# Fitting a minibinder to a nematode ubiquitinyl hydrolase

This site on ubiquitinyl hydrolase 1 from Trichostrongylidae mixes aromatic rings with acidic side chains. A binder has to cover the greasy rings while leaving neighboring carboxylates access to water or polar partners. All structures and outcomes here were computed, so experiments might show different effects on binding.

Target: MIPKECVYENPTDLLETYSDIRLIRRDGNCFYRAVLVAQIELMLNDREECARFEQISRGWQDRLIKLGYPDFTTTDFCEVFYKWMTPIWTHQADRKKIFEDLNDDGEANYLIIFLRLITAGFLKEHSEEYAPFIEDSSLADYCTTEIESMWKDADHLAVTGLVNAIGQSIRVQYMDQNAAPNGGLYYDFPPDRTEAPRITLLYRPGHYDLVYRR

Starting 69-residue binder: MQMTKSEYREFFAQFISAFFEFFDEIYEAIKSSSDSSDEDIEELRKIFRKFFRFWNNPDNGEFKLSFLR

Co-folded model of the target and the binder:
């Protein structure tokens, strides 16, 4: 189960900023699962966010096919994702059913693979910008092994790809002071936005949990 | 042979890519026959979805790891 929990179980420094934590399974999908849960929670309380996310999500099927992803499996992942999301997008969601499904790995991983595919899709659409960050392989090979493969931890490039693919911003809050890439306490993806991100993840080496501001 | 959950996930990732290709090959064969029906394609999707849900549940992987011992 992925319940929302009180942050009092976290280090004292974080208790001044965050009131609640949702502990995410430590299985290599944690970043994608955390973002999925957080995005769903935003949509359950924001009809404009529903419309925005539906439009961008439905646009990805054709974009992935154009990039050369296989027709049958790509269509299946997209159709499963769209069908599952439809009650939320039409404001007819059964919250109990939604969170039961998010705790069922068979169902949840079906949704996660869609997020992994569009992450890879975004990076491939912008290959000239992102390929230079990959030292040991092509962008295509990196996407296959590190993004599209289930249970592979998200690195900095994967985080960048997903947030841009869904048009959402996230804050990554680091446990250790100055552990963020910029030497600070947190790092925003994408950087340099004027508005604070609506989703905040707590990062520990190799793991992401979902946290909520006081 | 016994696998850790980590070893199982790595094995599954390699296997699943080949399995996706297999399903895409079957799909193209069905389409090219021109005699196929939408019902044939829908049945293929049901089989694919059952496979994906089963293999992507770590609890099911634990069962399979025990069975392979």
């Amino acid at each position: 189960m992925i319940p929302k929990e009180c942050v009092y179980e976290n280090p004292t420094d974080l208790l001044e900023t965050y009131s609640d934590i949702r502990l995410i399974r430590r299985d290599g999908n944690c970043f994608y699962r955390a973002v999925l849960v957080a995005q769903i929670e935003l949509m359950l309380n924001d009809r404009e966010e529903c419309a925005r996310f539906e439009q961008i999500s439905r646009g990805w099927q054709d974009r992935l096919i154009k990039l050369g992803y296989p027709d049958f499996t790509t269509t299946d992942f997209c159709e499963v994702f769209y069908k599952w999301m439809t009650p939320i997008w039409t404001h007819q969601a059964d919250r109990k059913k939604i969170f039961e499904d998010l705790n069922d790995d068979g169902e949840a991983n079906y949704l996660i693979i869609f997020l992994r595919l569009i992450t890879a899709g975004f990076l491939k659409e912008h290959s000239e910008e992102y390929a230079p960050f990959i030292e040991d392989s092509s962008l295509a090979d990196y996407c296959t092994t590190e993004i599209e493969s289930m249970w592979k931890d998200a690195d900095h490039l994967a985080v960048t790809g997903l947030v841009n693919a869904i048009g959402q911003s996230i804050r990554v809050q680091y446990m250790d002071q100055n552990a963020a890439p910029n030497g600070g306490l947190y790092y925003d993806f994408p950087p340099d936005r004027t508005e604070a991100p609506r989703i905040t993840l707590l990062y520990r080496p190799g793991h992401y949990d979902l946290v909520y501001r006081r | 042979m016994q696998m850790t959950k980590s070893e199982y996930r790595e094995f599954f990732a390699q296997f699943i890519s080949a399995f996706f290709e297999f399903f895409d090959e079957i799909y193209e064969a069905i389409k090219s026959s021109s005699d196929s029906s939408d019902e044939d394609i829908e049945e293929l999707r049901k089989i694919f979805r059952k496979f994906f849900r089963f293999w992507n549940n770590p609890d099911n992987g634990e069962f399979k790891l025990s069975f392979l011992r």

Two binder helices faced the site, and each variant was built on and compared with the running best. Swapped positions always belong to the binder, and the residues they touch belong to the target.

## 1. F48M and N56T

In helix 2, Phe48 lay against target Phe72, Thr73, Asp76 and Phe77, while Asn56 touched Trp151 and hydrogen-bonded through its backbone to Asn109. Predicted affinity was higher, and this variant became the running best. Met48 lost Phe77. Thr56 traded Trp151 for Met150 and added packing and a side-chain hydrogen bond with Asn109, which may explain the gain, though neither swap was isolated.

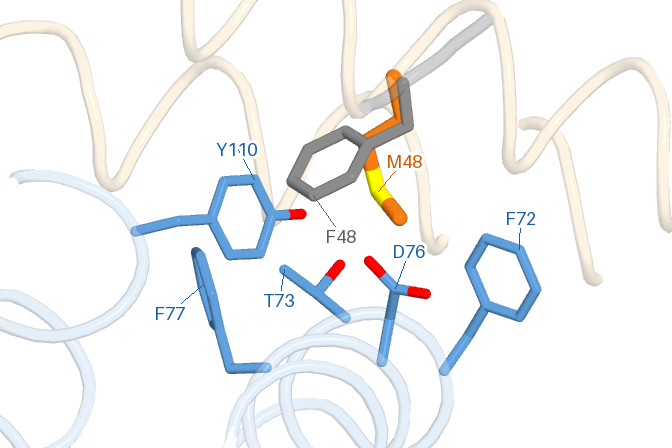
F48M beside target Phe72, Thr73, Asp76 and Phe77, with the old side chain gray, the new one orange and target residues blue. Each close-up shows one of several predicted models, with close polar atoms joined by dashes; the text follows the consensus of the predictions, so the two can differ.

## 2. R9W and D24M

In helix 1, Arg9 rested on target Trp151, and Asp24 hydrogen-bonded to the Thr73 side chain and the backbone from Asp71 to Thr73. Computed binding went down, and the binder could not be placed reliably. Methionine cannot reproduce those hydrogen bonds, a plausible cause, although bulky Trp9 may have contributed.

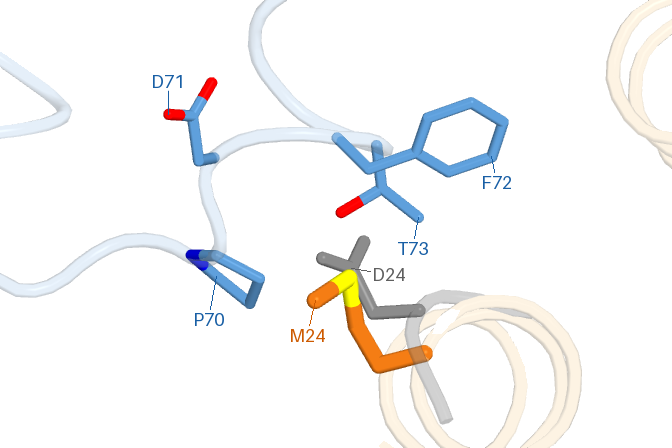
D24M with target Pro70, Asp71, Phe72 and Thr73.

## 3. R9H and F23R

Arg9 touched target Trp151, while Phe23, also in helix 1, only grazed Phe72 and Thr73. The pair was predicted to weaken binding greatly, leaving the pose uncertain. Such light contacts hardly explain this; perhaps Phe23 supported the binder's own core, where a charge would be costly.

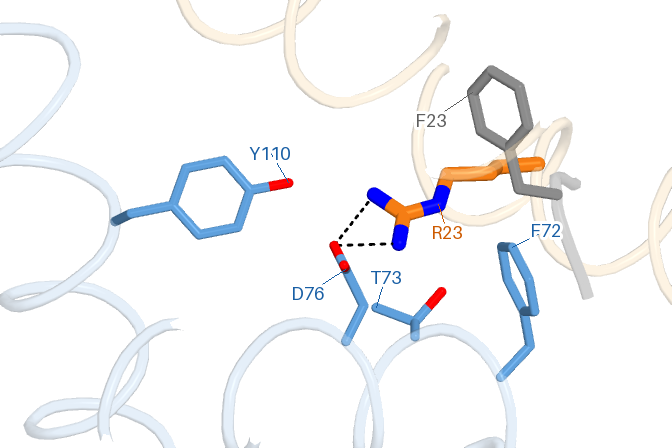
F23R near target Phe72, Thr73, Asp76 and Tyr110.

## 4. F23L and D24M

Phe23 skirted target Phe72 and Thr73, and Asp24 held that stretch with hydrogen bonds. Predicted affinity was far lower, with no dependable pose. Both variants containing Met24 had now lost ground, implicating the carboxylate without clearing Leu23.

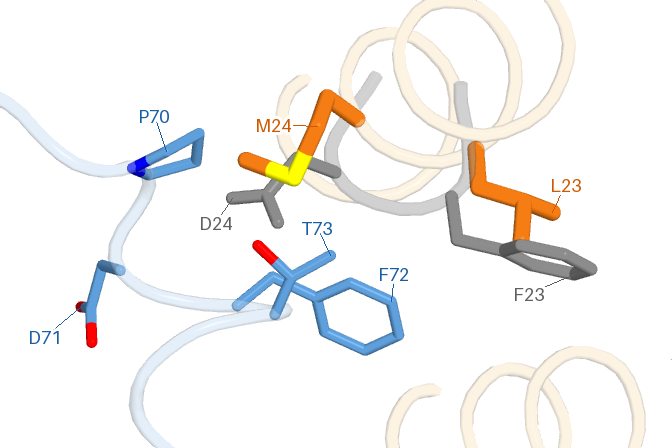
D24M and F23L beside target Pro70, Asp71, Phe72 and Thr73.

## 5. R9K and E21L

Arg9 leaned on target Trp151, whereas Glu21 in helix 1 had no lasting partner. Computed binding was about the same, so neither swap was kept. Lys9 only brushed Trp151 and Leu21 found no partner, suggesting that close packing at position 9 was dispensable.

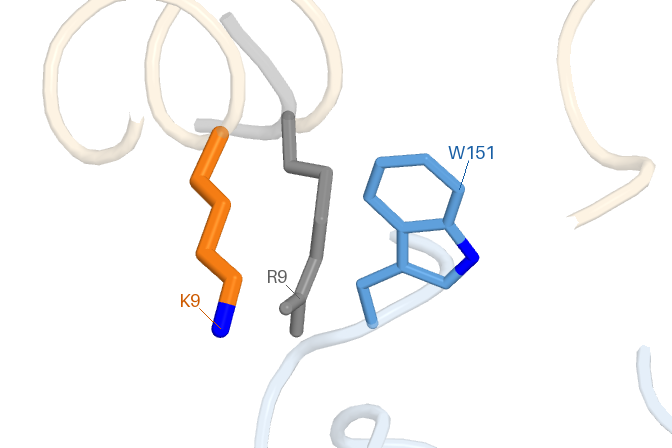
R9K near target Trp151, with the old binder laid onto the new pose.

## 6. E21A and R45F

Glu21 made no regular contact, while Arg45 in helix 2 touched target Phe72 and formed a salt bridge with Asp76. These swaps were predicted to weaken binding, and the binder's placement became doubtful. A hydrophobic ring beside Asp76 may have been unfavorable.

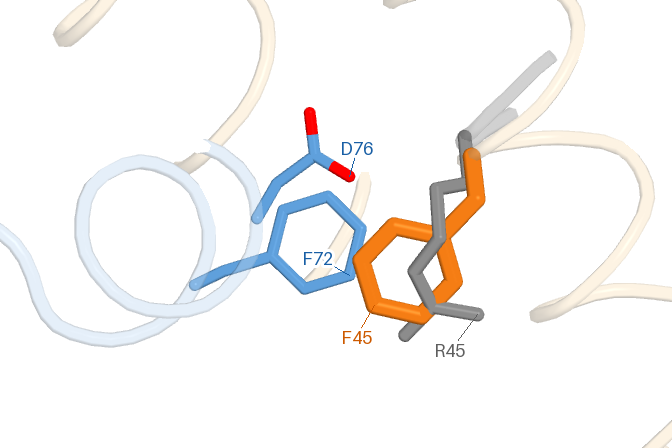
R45F beside target Phe72 and Asp76.

## 7. E10D and F20A

In helix 1, Glu10 formed a salt bridge with target Lys152, and Phe20 contacted Thr73 and Phe77. Predicted affinity was essentially unchanged, and the running best stood. Asp10 preserved the bridge; Ala20 kept its packing and backbone hydrogen bond with Thr73 but lost Phe77. The large ring apparently offered little net benefit.

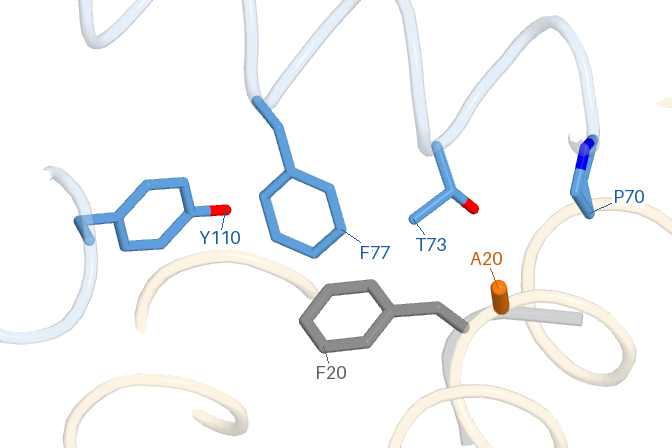
F20A among target Pro70, Thr73, Phe77 and Tyr110.

## 8. F23L and R53Q

Phe23 sat at the fringe of target Phe72 and Thr73, and Arg53 in helix 2 lay over Gly106. Computed binding went down, without a trustworthy pose. Leucine may have filled the ring's space poorly, or glutamine may have given up attraction to nearby Glu107.

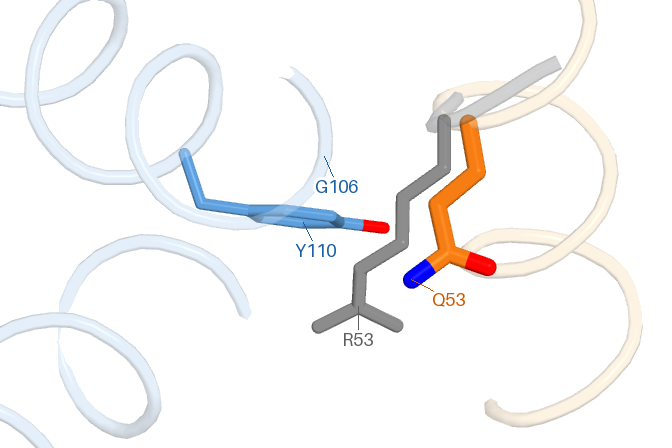
R53Q near target Gly106 and Tyr110.

## 9. E21Q and R45E

Glu21 lacked a steady partner, while Arg45 touched target Phe72 and paired with Asp76. Predicted affinity hardly moved, and the swaps were dropped. Gln21 stayed unengaged, and Glu45 retained Phe72 but brought negative charge close to Asp76 and Glu79. The contacts do not explain this tolerance, but the salt bridge seemed inessential.

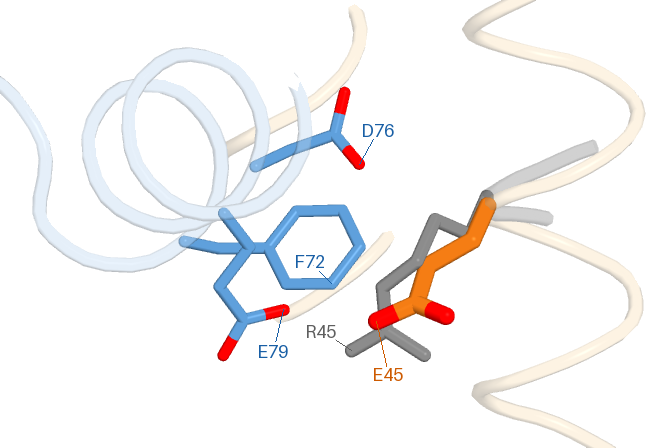
R45E with target Phe72, Asp76 and Glu79.

## 10. F23Q and D24N

Phe23 lightly touched target Phe72 and Thr73, beside the hydrogen bonds from Asp24. Computed binding went down sharply, and no reliable complex emerged. Asparagine matches aspartate's size but replaces an acceptor oxygen with a donor, which may suit backbone NH groups poorly. Polar Gln23 could also have been responsible.

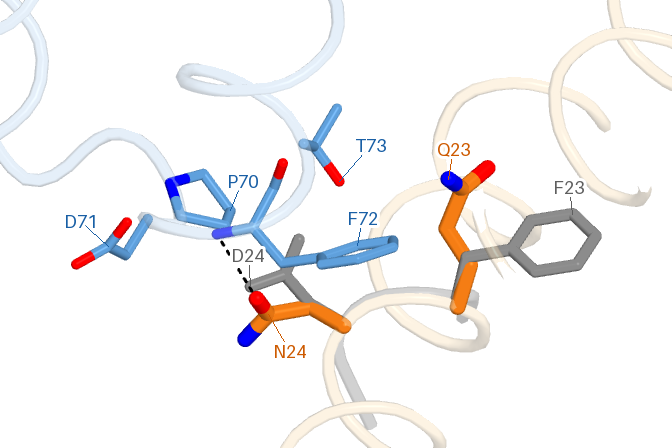
D24N and F23Q beside target Pro70, Asp71, Phe72 and Thr73.

## 11. D24E and L44R

Asp24 gripped the target backbone from Asp71 to Thr73, and Leu44 in helix 2 nestled against Phe72. Predicted affinity was lower, and the pose was unresolved. Glutamate's extra carbon may have misplaced the carboxylate, while Arg44 put charge into a hydrophobic contact.

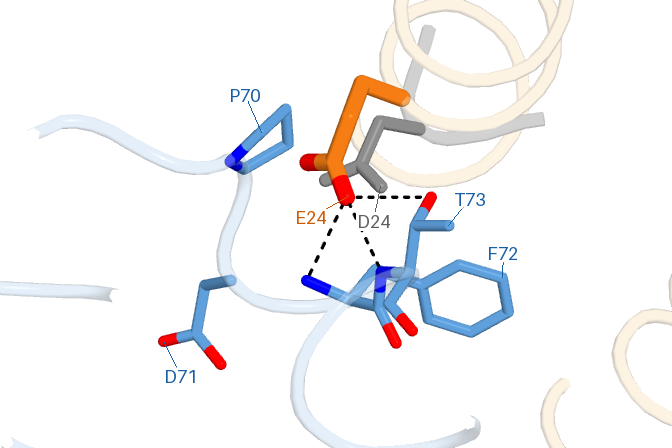
D24E with target Pro70, Asp71, Phe72 and Thr73.

## 12. F20D and T56S

Phe20 met target Thr73 and Phe77, while Thr56 touched Met150 and hydrogen-bonded to Asn109. The combination was predicted to weaken binding and gave no convincing pose. Since alanine had been tolerated at position 20, buried charge seemed a likelier problem than lost bulk, though losing threonine's methyl may also have mattered.

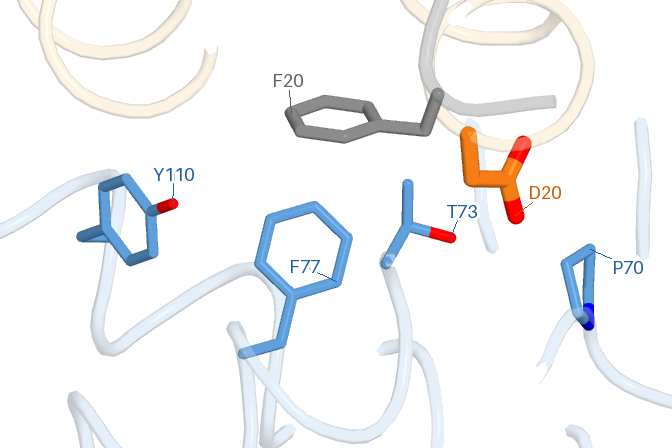
F20D among target Pro70, Thr73, Phe77 and Tyr110.

## 13. Q14Y and L44V

Gln14 in helix 1 grazed target Ser149, and Leu44 touched Phe72. Computed binding held level, leaving the running best in place. Tyr14 found no steady partner, and Val44 still reached Phe72, so a smaller hydrophobe apparently sufficed. Binder Arg45 lost its bridge to Asp76 as binder Arg53 gained one to Glu107.

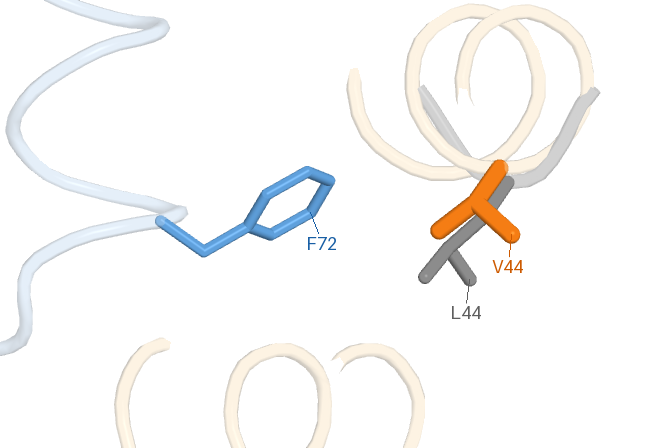
L44V against target Phe72.

## 14. A13S and R49Q

Ala13 in helix 1 brushed target Ser149 and Met150; Arg49 in helix 2 paired with Asp76 and touched Val80 and Tyr110. Computed binding went up, making this the running best. Ser13 made a backbone hydrogen bond with Ser149, and Gln49 hydrogen-bonded to Asp76 while keeping Val80 and Tyr110. Binder Arg45 and Arg53 gained salt bridges to Glu79 and Glu107, respectively, perhaps because there was less positive charge between them.

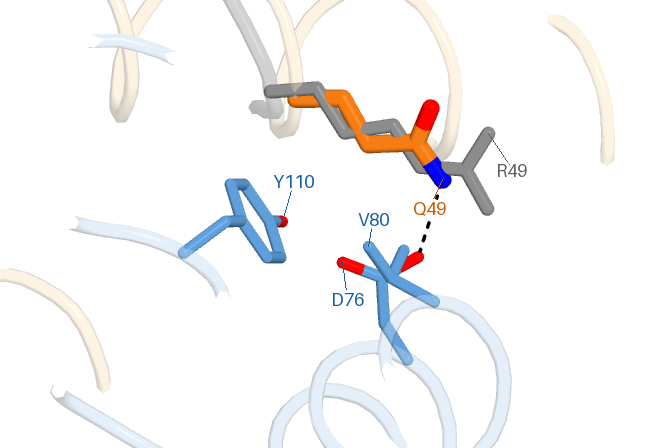
R49Q with target Asp76, Val80 and Tyr110.

## 15. F20I and M48F

Phe20 now contacted target Tyr69, Pro70, Thr73, Phe77 and Leu117, while Met48 touched Phe72, Thr73 and Asp76. Predicted affinity was much higher, and both swaps were carried forward. Ile20 kept only Thr73 and Phe77, and Phe48 regained Phe77. Binder Ile16 and Phe23 settled against Trp151 and Phe72, respectively, and binder Ser13 shifted its hydrogen bonding to the Met150 backbone. The smaller isoleucine may have let both helices seat better, but the swaps were not separated.

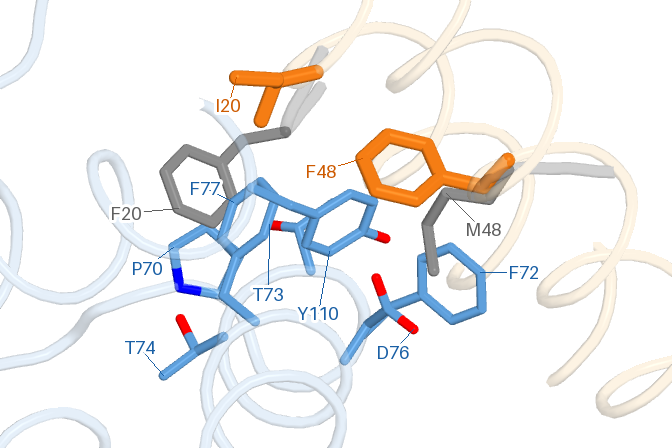
M48F and F20I around target Phe72, Thr73, Asp76 and Phe77.

## 16. Y27F and R53Y

Tyr27 in helix 1 touched target Phe72 and hydrogen-bonded to Asp71; Arg53 touched Gly106 and Tyr110 and paired with Glu107. Computed binding went down. Phe27 kept its packing but lost the hydrogen bond, and Tyr53 exchanged Glu107 and Tyr110 for a hydrogen bond to Asp104. Either loss could have been the cause.

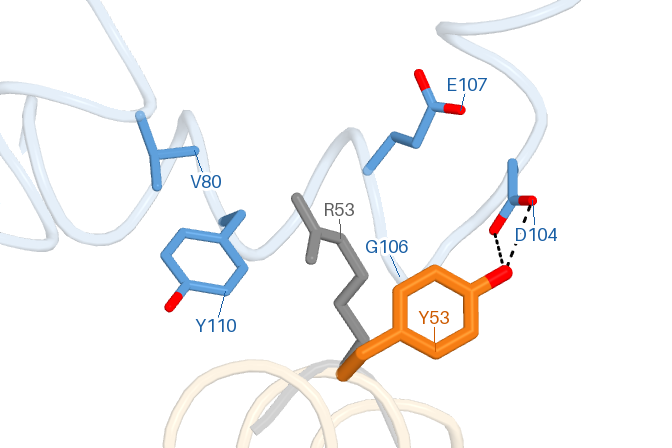
R53Y among target Asp104, Gly106, Glu107 and Tyr110.

## What the predictions favor

Variant 15 was the overall best, with a confidently modelled interface and far higher predicted affinity than the start. It carried A13S, F20I, R49Q and N56T.

Final binder: MQMTKSEYREFFSQFISAFIEFFDEIYEAIKSSSDSSDEDIEELRKIFQKFFRFWTNPDNGEFKLSFLR

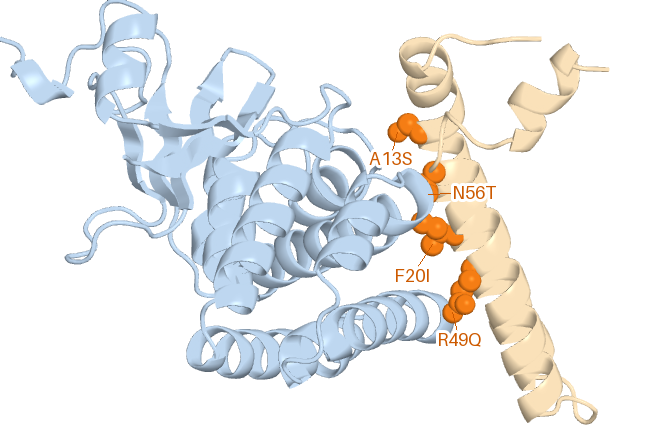
The final complex, with the target pale blue, the binder pale orange and side chains that differ from the start as orange spheres.

The predictions favor a hydrophobic center: binder Ile20, Phe48 and Phe52 around target Phe77, and binder Phe23, Tyr27 and Leu44 or Val44 against target Phe72. Around it, they favor binder Asp24 at target Thr73, the binder Tyr27 hydroxyl at target Asp71, binder Gln49 at target Asp76 and binder Arg53 at target Glu107. Small hydroxyl-bearing side chains suit binder positions 13 and 56, near target Met150 and Asn109.

Binder positions 14 and 21 appear permissive, and position 45 accepted either charge. Because swaps came in pairs, individual effects remain inferred, but the predictions argue against replacing binder Phe23, Asp24 or Arg53, putting charge at positions 20 or 44, or placing aromatic rings at positions 9 or 45.